The target is a Roadblock/LAMTOR2 domain-containing protein from Cryptosporidium.

Target sequence: MINSKRLNELLNREICESDEIKAIILVNKEGGIFSLGVNKESIEISQINHISSVLVSSFNEYKSNNQTIKDLYLESSNGKFIIGHTHFKNLFLIVWFEYNATIGKVHIKFNNINNALSG

Starting minibinder sequence: SIEEMAELLEQLERALAEGADVSEYNELMIKLNILLFRTKDDSEEVEDIEDRAFEVAMEYIEQNN

Here is the predicted structure of the unmutated complex.
């Protein structure tokens, strides 16, 4: 079971310690927000909703083609995004990175955050 | 402000009880989380709001499994 204080501490730590992360989003399979950490004051509700909806829908569509996928990476003018399963059922991790974050760092940081959720 | 957070939490709790769709739920949850994250206040009142919001999120996830 996810612990509220541990989750809040993790999100605060990762957002505060990284200048490359714009948002950390935990969502269910319908795109319902479970928890959220944001780095920038300019990030709007509509952006979070849009990103969550698009990424969850894309991940579910690709997965349903009888393929086992671990993570989905998306790059746009708004940044670099990764969505993947967490250890918890019906809970996905989305991390929204700055565009200038390097791909190698993006994958490492995503995995570190996802592993920390379990621990 | 704590008053603003408490109002959003009450709206969120009501939305869950009334069976709001994911769009309405998300708008409230996102607004509340943004305020909580920006406040960076660890007072007992803020912690209570965080815990109650977490409980709503847990219940919402369970209802849609």
């Amino acid at each position: 079971m996810i612990n509220s204080k541990r989750l809040n501490e993790l999100l605060n730590r990762e957002i505060c310690e990284s200048d490359e992360i714009k948002a950390i989003i935990l969502v269910n399979k319908e795109g319902g927000i479970f928890s959220l950490g944001v780095n920038k004051e300019s990030i709007e509700i509509s952006q979070i909703n849009h990103i969550s909806s698009v990424l969850v829908s894309s991940f579910n569509e690709y997965k349903s083609n009888n393929q086992t996928i671990k993570d989905l990476y998306l790059e746009s003018s708004n940044g670099k995004f990764i969505i993947g399963h967490t250890h918890f059922k019906n809970l996905f991790l989305i991390v929204w990175f700055e565009y200038n974050a390097t791909i190698g760092k993006v994958h490492i940081k995503f995995n570190n955050i996802n592993n920390a959720l379990s621990g | 402000s704590i008053e603003e957070m408490a109002e959003l939490l009450e709206q969120l709790e009501r939305a869950l009880a009334e069976g709001a769709d994911v769009s309405e739920y998300n708008e409230l949850m996102i607004k509340l989380n943004i305020l909580l994250f920006r406040t960076k206040d660890d007072s007992e009142e803020v912690e209570d709001i965080e815990d109650r919001a977490f409980e709503v999120a847990m219940e919402y996830i369970e209802q849609n499994n």

All structures and binding outcomes described here come from computation, not from measurement.

## Mutant 1: Tyr25Phe and Asn64Lys

The Tyr25Phe/Asn64Lys mutant is predicted to underperform the reference (the best design so far, initially the starting binder) and is dropped. In binder helix 2, Tyr25 lies against target Gly32 and Ile33 and hydrogen-bonds to the Ile33 backbone. Phenylalanine, lacking the hydroxyl, only grazes Ile33. In helix 3, Lys64 loosens the contact with target Glu30. Neither edit's effect is isolated.

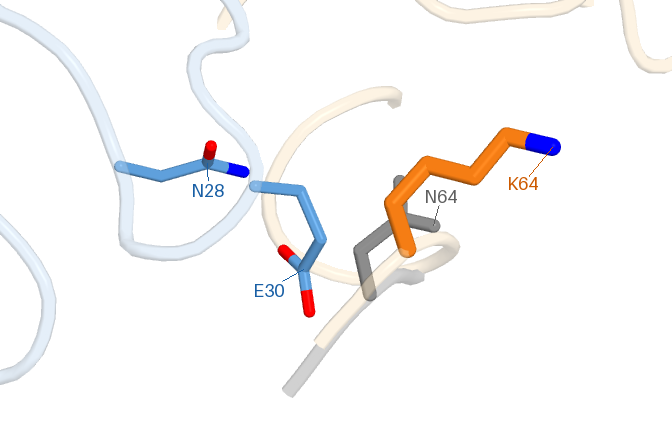
Asn64Lys near target Asn28 and Glu30, with the old side chain gray, the new one orange and target residues blue. In every panel, a dashed line is a polar contact in that particular model; some don't hold up in repeat predictions, and the text doesn't count them.

## Mutant 2: Tyr25Leu

With Tyr25Leu, the binder ends up with worse predicted binding, so tyrosine stays. Leucine loses the backbone hydrogen bond and makes no lasting target contact, suggesting that the site needs tyrosine's reach and hydroxyl.

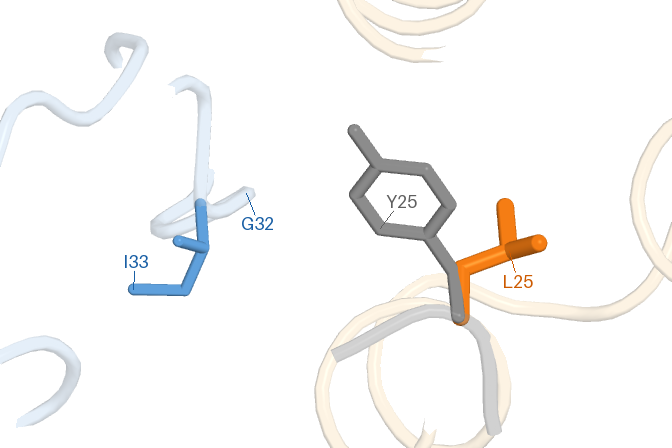
Tyr25Leu beside target Gly32 and Ile33.

## Mutant 3: Tyr25Leu and Phe54Gln

In a word, the prediction for Tyr25Leu with Phe54Gln is worse, and neither is kept. Leu25 again disengages. In helix 3, Phe54 covers target Ile2, Asn3, Ser4 and Phe34; glutamine retains the last two and hydrogen-bonds to the Ile2 backbone. Since Tyr25Leu is unfavorable alone, glutamine's own effect is unclear.

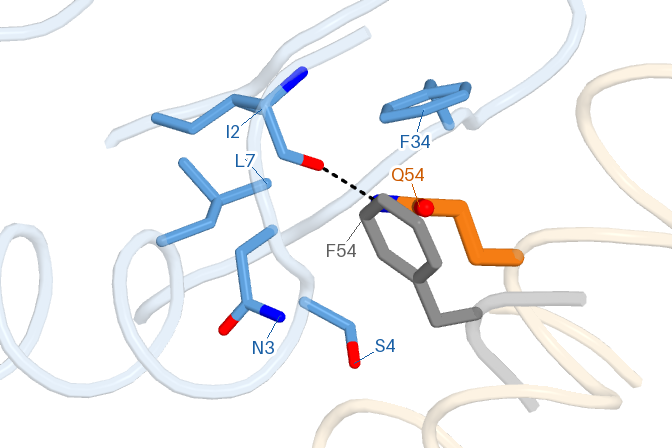
Phe54Gln among target Ile2, Asn3, Ser4, Leu7 and Phe34.

## Mutant 4: Ile30Gly and Asn65Ser

The Ile30Gly/Asn65Ser mutant outperforms the reference in modelled binding and replaces it. Ile30, in helix 2, contacts target Ile33, Leu36, Ile45, Ile48 and Asn49, whereas glycine merely skims the first three. At the binder's C-terminus, Ser65 sits more firmly against target Asn90. Removing bulk may let the helix seat better, although either edit could supply the gain.

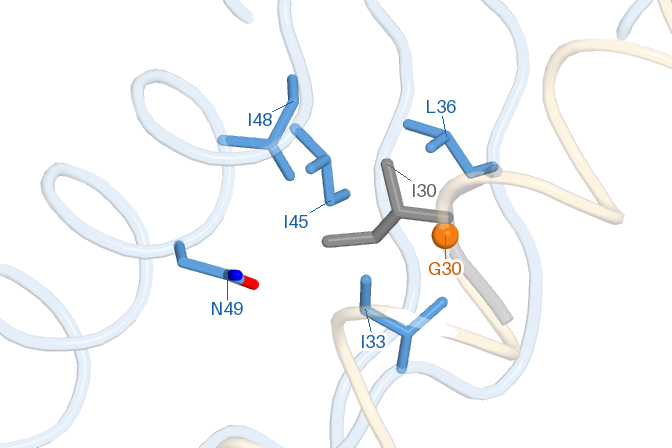
Ile30Gly facing target Ile33, Leu36, Ile45, Ile48 and Asn49.

## Mutant 5: Asn26Leu

Asn26Leu leaves the binder with far worse predicted binding and is discarded. Asn26, in helix 2, hydrogen-bonds to target Asn49 and the backbones of Gly31 and Ile33. A leucine side chain cannot form such bonds, which may explain why the mutant cannot be placed reliably on the target.

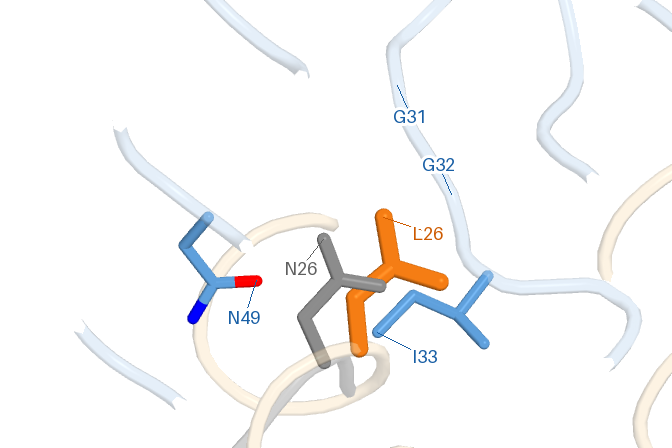
Asn26Leu, laid onto the earlier design's pose, near target Gly31, Gly32, Ile33 and Asn49.

## Mutant 6: Glu50Met

The computed effect of Glu50Met is best summed up as neutral, and the reference stands. Glu50, in helix 3, only brushes target Ser4 and Asn8. Methionine rests against both, and binder Asp51 gains a hydrogen bond to Ser4, but the added contact brings no evident benefit.

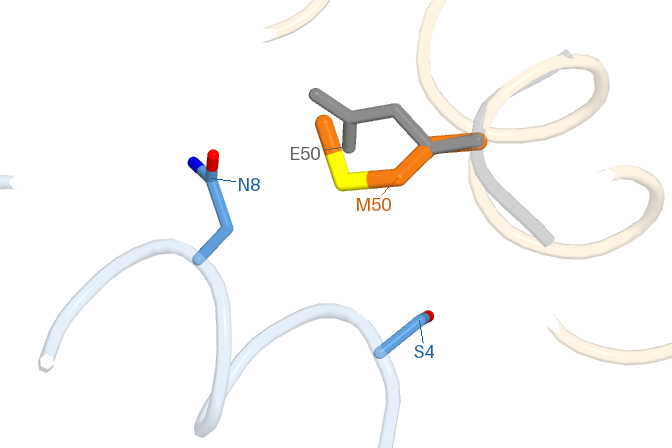
Glu50Met next to target Ser4 and Asn8.

## Mutant 7: Asn26Asp

The Asn26Asp mutant's predicted binding falls far below the reference's, so asparagine remains. Aspartate keeps the hydrogen bond to the target Ile33 backbone but loses those to Gly31 and Asn49. The two side chains are similar in shape, so the likely cause is exchanging a hydrogen-bond donor for a negative charge near target backbone.

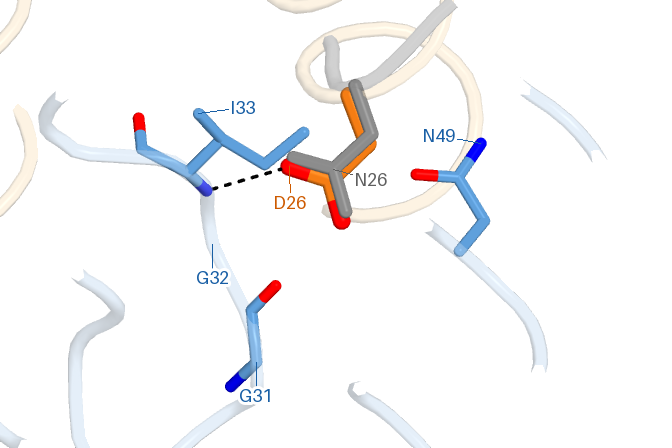
Asn26Asp with target Gly31, Gly32, Ile33 and Asn49.

## Mutant 8: Ile34Arg

With Ile34Arg, the binder is expected to bind far worse, and the edit is rejected. Ile34, in helix 2, meets target Leu36 and Val38. A long, charged side chain probably suits this nonpolar patch poorly, though the mutant yields no dependable bound structure to inspect.

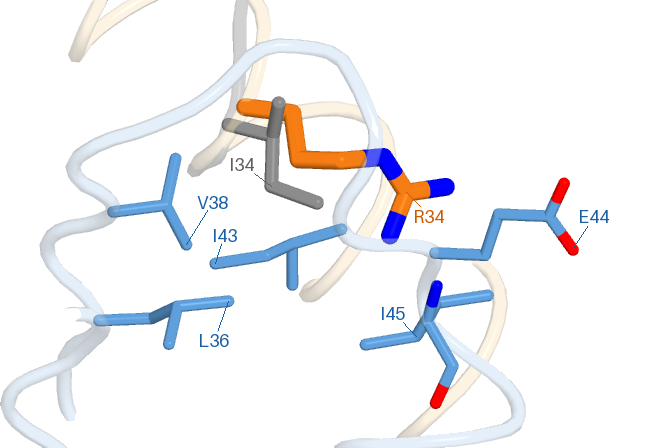
Ile34Arg, laid onto the earlier design's pose, near target Leu36, Val38, Ile43, Glu44 and Ile45.

## Mutant 9: Phe37Ile

In short, Phe37Ile is worse in the model and is not retained. Phe37, in helix 2, spans target Leu11, Asn12, Ile15, Gly37 and Val38. Isoleucine reaches only Gly37, and binder Ile34 loses contact with Val38. Hydrophobicity alone appears insufficient here.

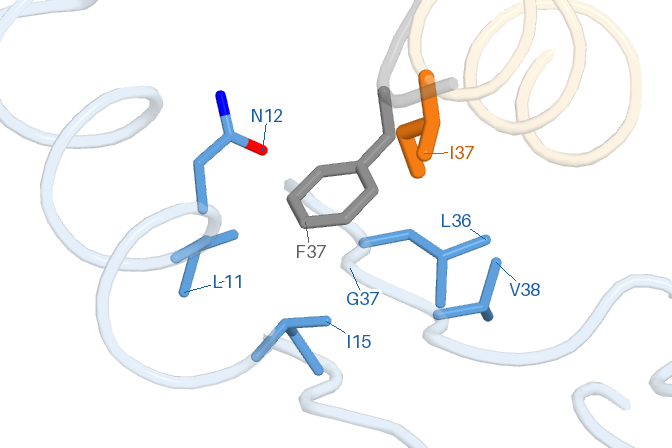
Phe37Ile among target Leu11, Asn12, Ile15, Leu36, Gly37 and Val38.

## Mutant 10: Gly30Val

The Gly30Val mutant is predicted to underperform the reference by a wide margin, so glycine stays. Valine restores contact with target Ile33, Leu36, Ile45 and Ile48, but binder Asn26 loses its hydrogen bond to target Asn49. A β-branched side chain here may disturb the neighboring fit, consistent with the earlier gain when Ile30 is removed.

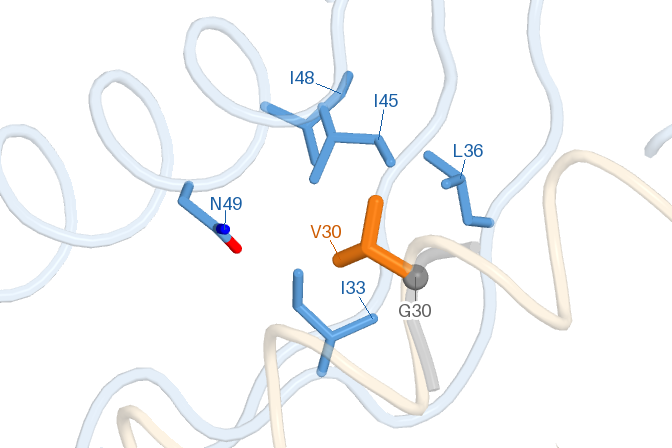
Gly30Val facing target Ile33, Leu36, Ile45, Ile48 and Asn49.

## Mutant 11: Asn26Met and Phe54Tyr

With Asn26Met and Phe54Tyr, modelled binding ends up worse, and both are dropped. Met26 touches target Gly31 and Asn49 without any of asparagine's hydrogen bonds. Tyr54 keeps most of the ring's contacts and bonds to the target Ile2 backbone. The other Asn26 mutants point to methionine as the liability, but it is not tested alone.

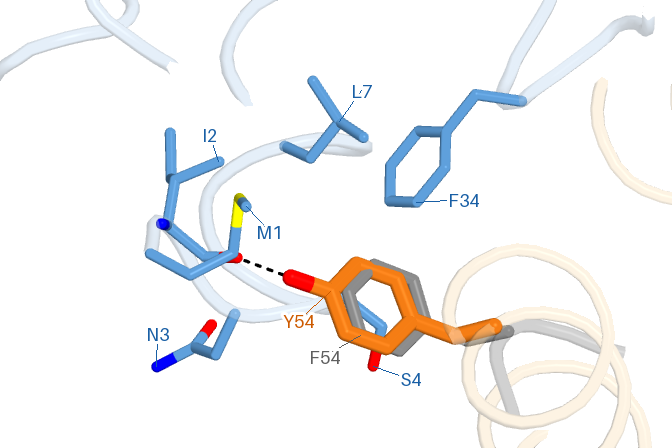
Phe54Tyr among target Met1, Ile2, Asn3, Ser4, Leu7 and Phe34.

## Mutant 12: Phe37Gln and Asn64Gln

Taken together, Phe37Gln and Asn64Gln are predicted to be neutral, leaving the reference unchanged. Gln37 gives up target Leu11, Asn12 and Ile15 but hydrogen-bonds to the Val38 backbone, while Gln64 still meets target Glu30. New polar contacts, including a salt bridge from binder Arg38 to target Glu41, may offset the missing ring.

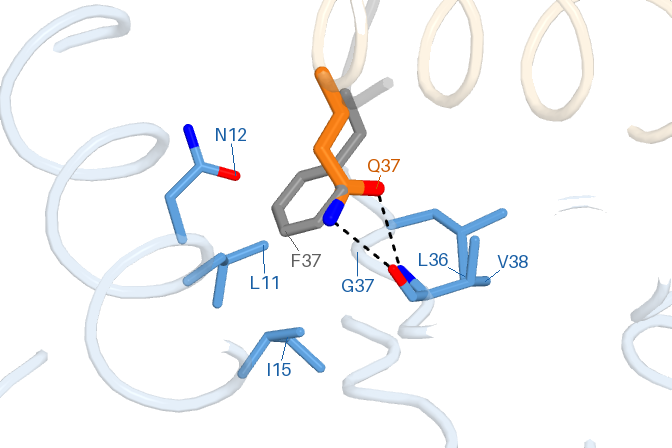
Phe37Gln near target Leu11, Asn12, Ile15, Leu36, Gly37 and Val38.

## Mutant 13: Asn33Leu

The Asn33Leu mutant surpasses the reference in computed binding and is carried forward. Binder Asn33, in helix 2, contacts only Leu36 of a target strand; leucine covers Ser35 as well. Because asparagine makes no hydrogen bond to the target in the reference, a nonpolar, helix-favoring replacement plausibly improves the fit at little cost.

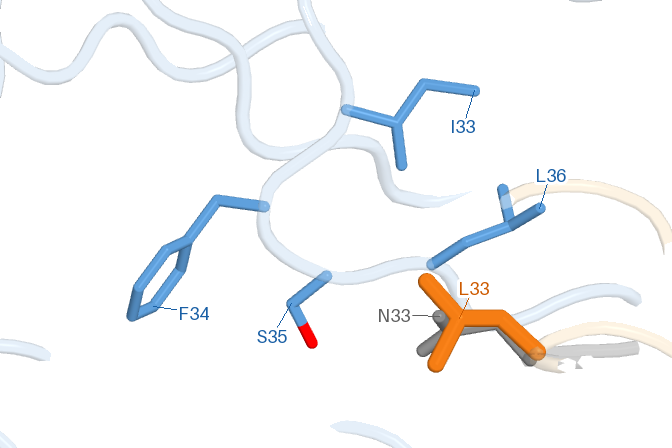
Asn33Leu against target Ile33, Phe34, Ser35 and Leu36.

## Mutant 14: Phe37His

As for Phe37His, the binder is predicted to bind worse, and phenylalanine stays. Histidine hydrogen-bonds to target Asn12 and the Val38 backbone but loses Leu11, while binder Ile34 separates from Val38. The contacts do not clearly explain why it fares worse when the Gln37 mutant holds level.

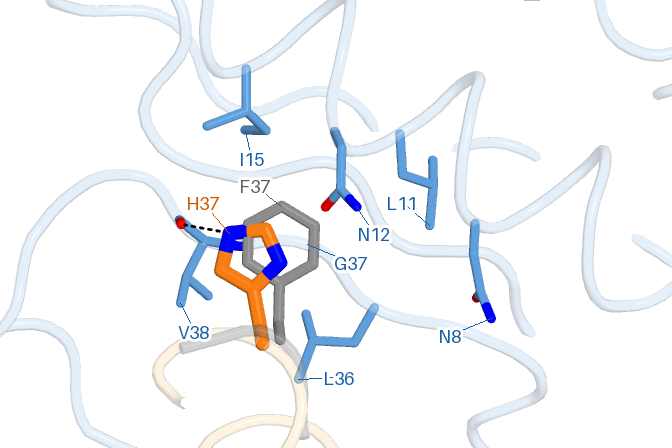
Phe37His among target Asn8, Leu11, Asn12, Ile15, Leu36, Gly37 and Val38.

## Mutant 15: Tyr60Arg

In a word, the prediction for Tyr60Arg is better, and this mutant becomes the reference. In helix 3, tyrosine's contact with target Gly32 gives way to a salt bridge with target Glu30, which also gains a hydrogen bond from binder Asn64. Charge complementarity is the likely benefit.

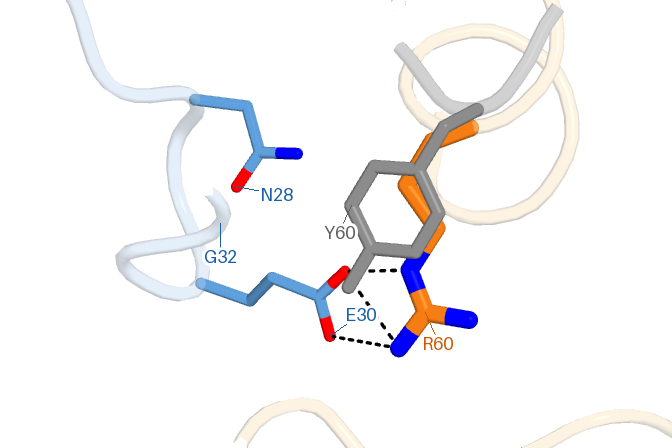
Tyr60Arg beside target Asn28, Glu30 and Gly32.

## Mutant 16: Phe37Met

The Phe37Met mutant's predicted binding parallels that of the reference, which is retained. Methionine keeps target Ile15, Gly37 and Val38 while losing Leu11 and Asn12. Its flexible, nonpolar chain may fill enough of the site to stand in for the ring.

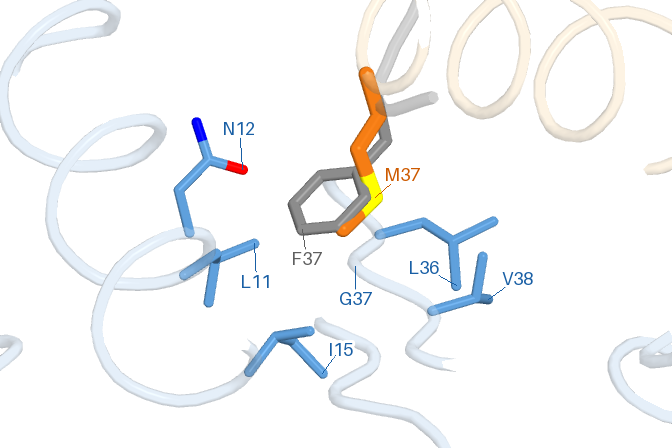
Phe37Met with target Leu11, Asn12, Ile15, Leu36, Gly37 and Val38.

## Mutant 17: Asn26His

With Asn26His, computed binding ends up far worse, and the edit is discarded. Histidine hydrogen-bonds to the target backbone at Gly31 and Gly32 instead of Gly31 and Ile33, and binder Tyr25 no longer lies against Ile33. The bulkier ring probably distorts a closely fitted site.

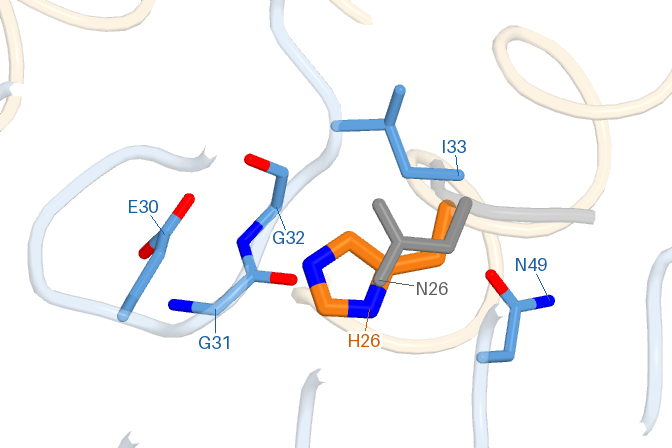
Asn26His near target Glu30, Gly31, Gly32, Ile33 and Asn49.

## Mutant 18: Arg38Glu and Lys40Pro

The modelled effect of Arg38Glu with Lys40Pro is neutral, and neither is adopted. Glu38, in helix 2, loses arginine's hydrogen bond to the target Glu41 backbone and only grazes target Val38. In the following loop, Pro40 loses a faint contact with target Asn12. Both positions appear peripheral.

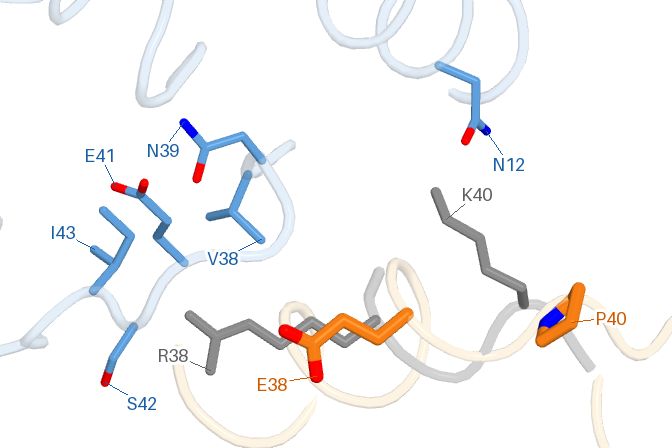
Arg38Glu and Lys40Pro near target Asn12, Val38, Asn39, Glu41, Ser42 and Ile43.

## Final design and target preferences

The best design carries Ile30Gly, Asn33Leu, Tyr60Arg and Asn65Ser. It is predicted to bind far better than the starting binder, with a confidently modelled interface.

Final sequence: SIEEMAELLEQLERALAEGADVSEYNELMGKLLILLFRTKDDSEEVEDIEDRAFEVAMERIEQNS

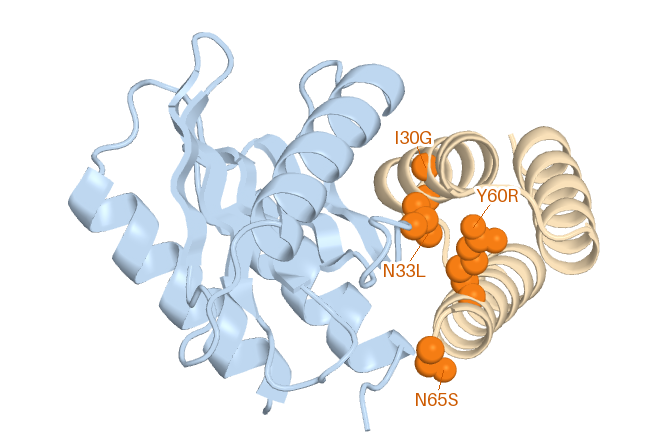
The final complex, with the target pale blue, the binder pale orange and side chains that differ from the start as orange spheres.

The predictions favor a binder that hydrogen-bonds to the target backbone at Gly31 and Ile33 through Tyr25 and Asn26. Further along helix 2, they favor glycine at position 30, nonpolar Leu33 and Ile34 against target Leu36, and phenylalanine or methionine at position 37. In helix 3, Phe54, Ala57, Met58 and Ile61 surround target Phe34, although their individual contributions are untested, and arginine at position 60 complements target Glu30.

On the binder, the predictions disfavor replacing Tyr25 or especially Asn26, and placing β-branched bulk at position 30, arginine at 34, or isoleucine or histidine at 37. They reward preserving the backbone hydrogen bonds more consistently than simply adding contacts.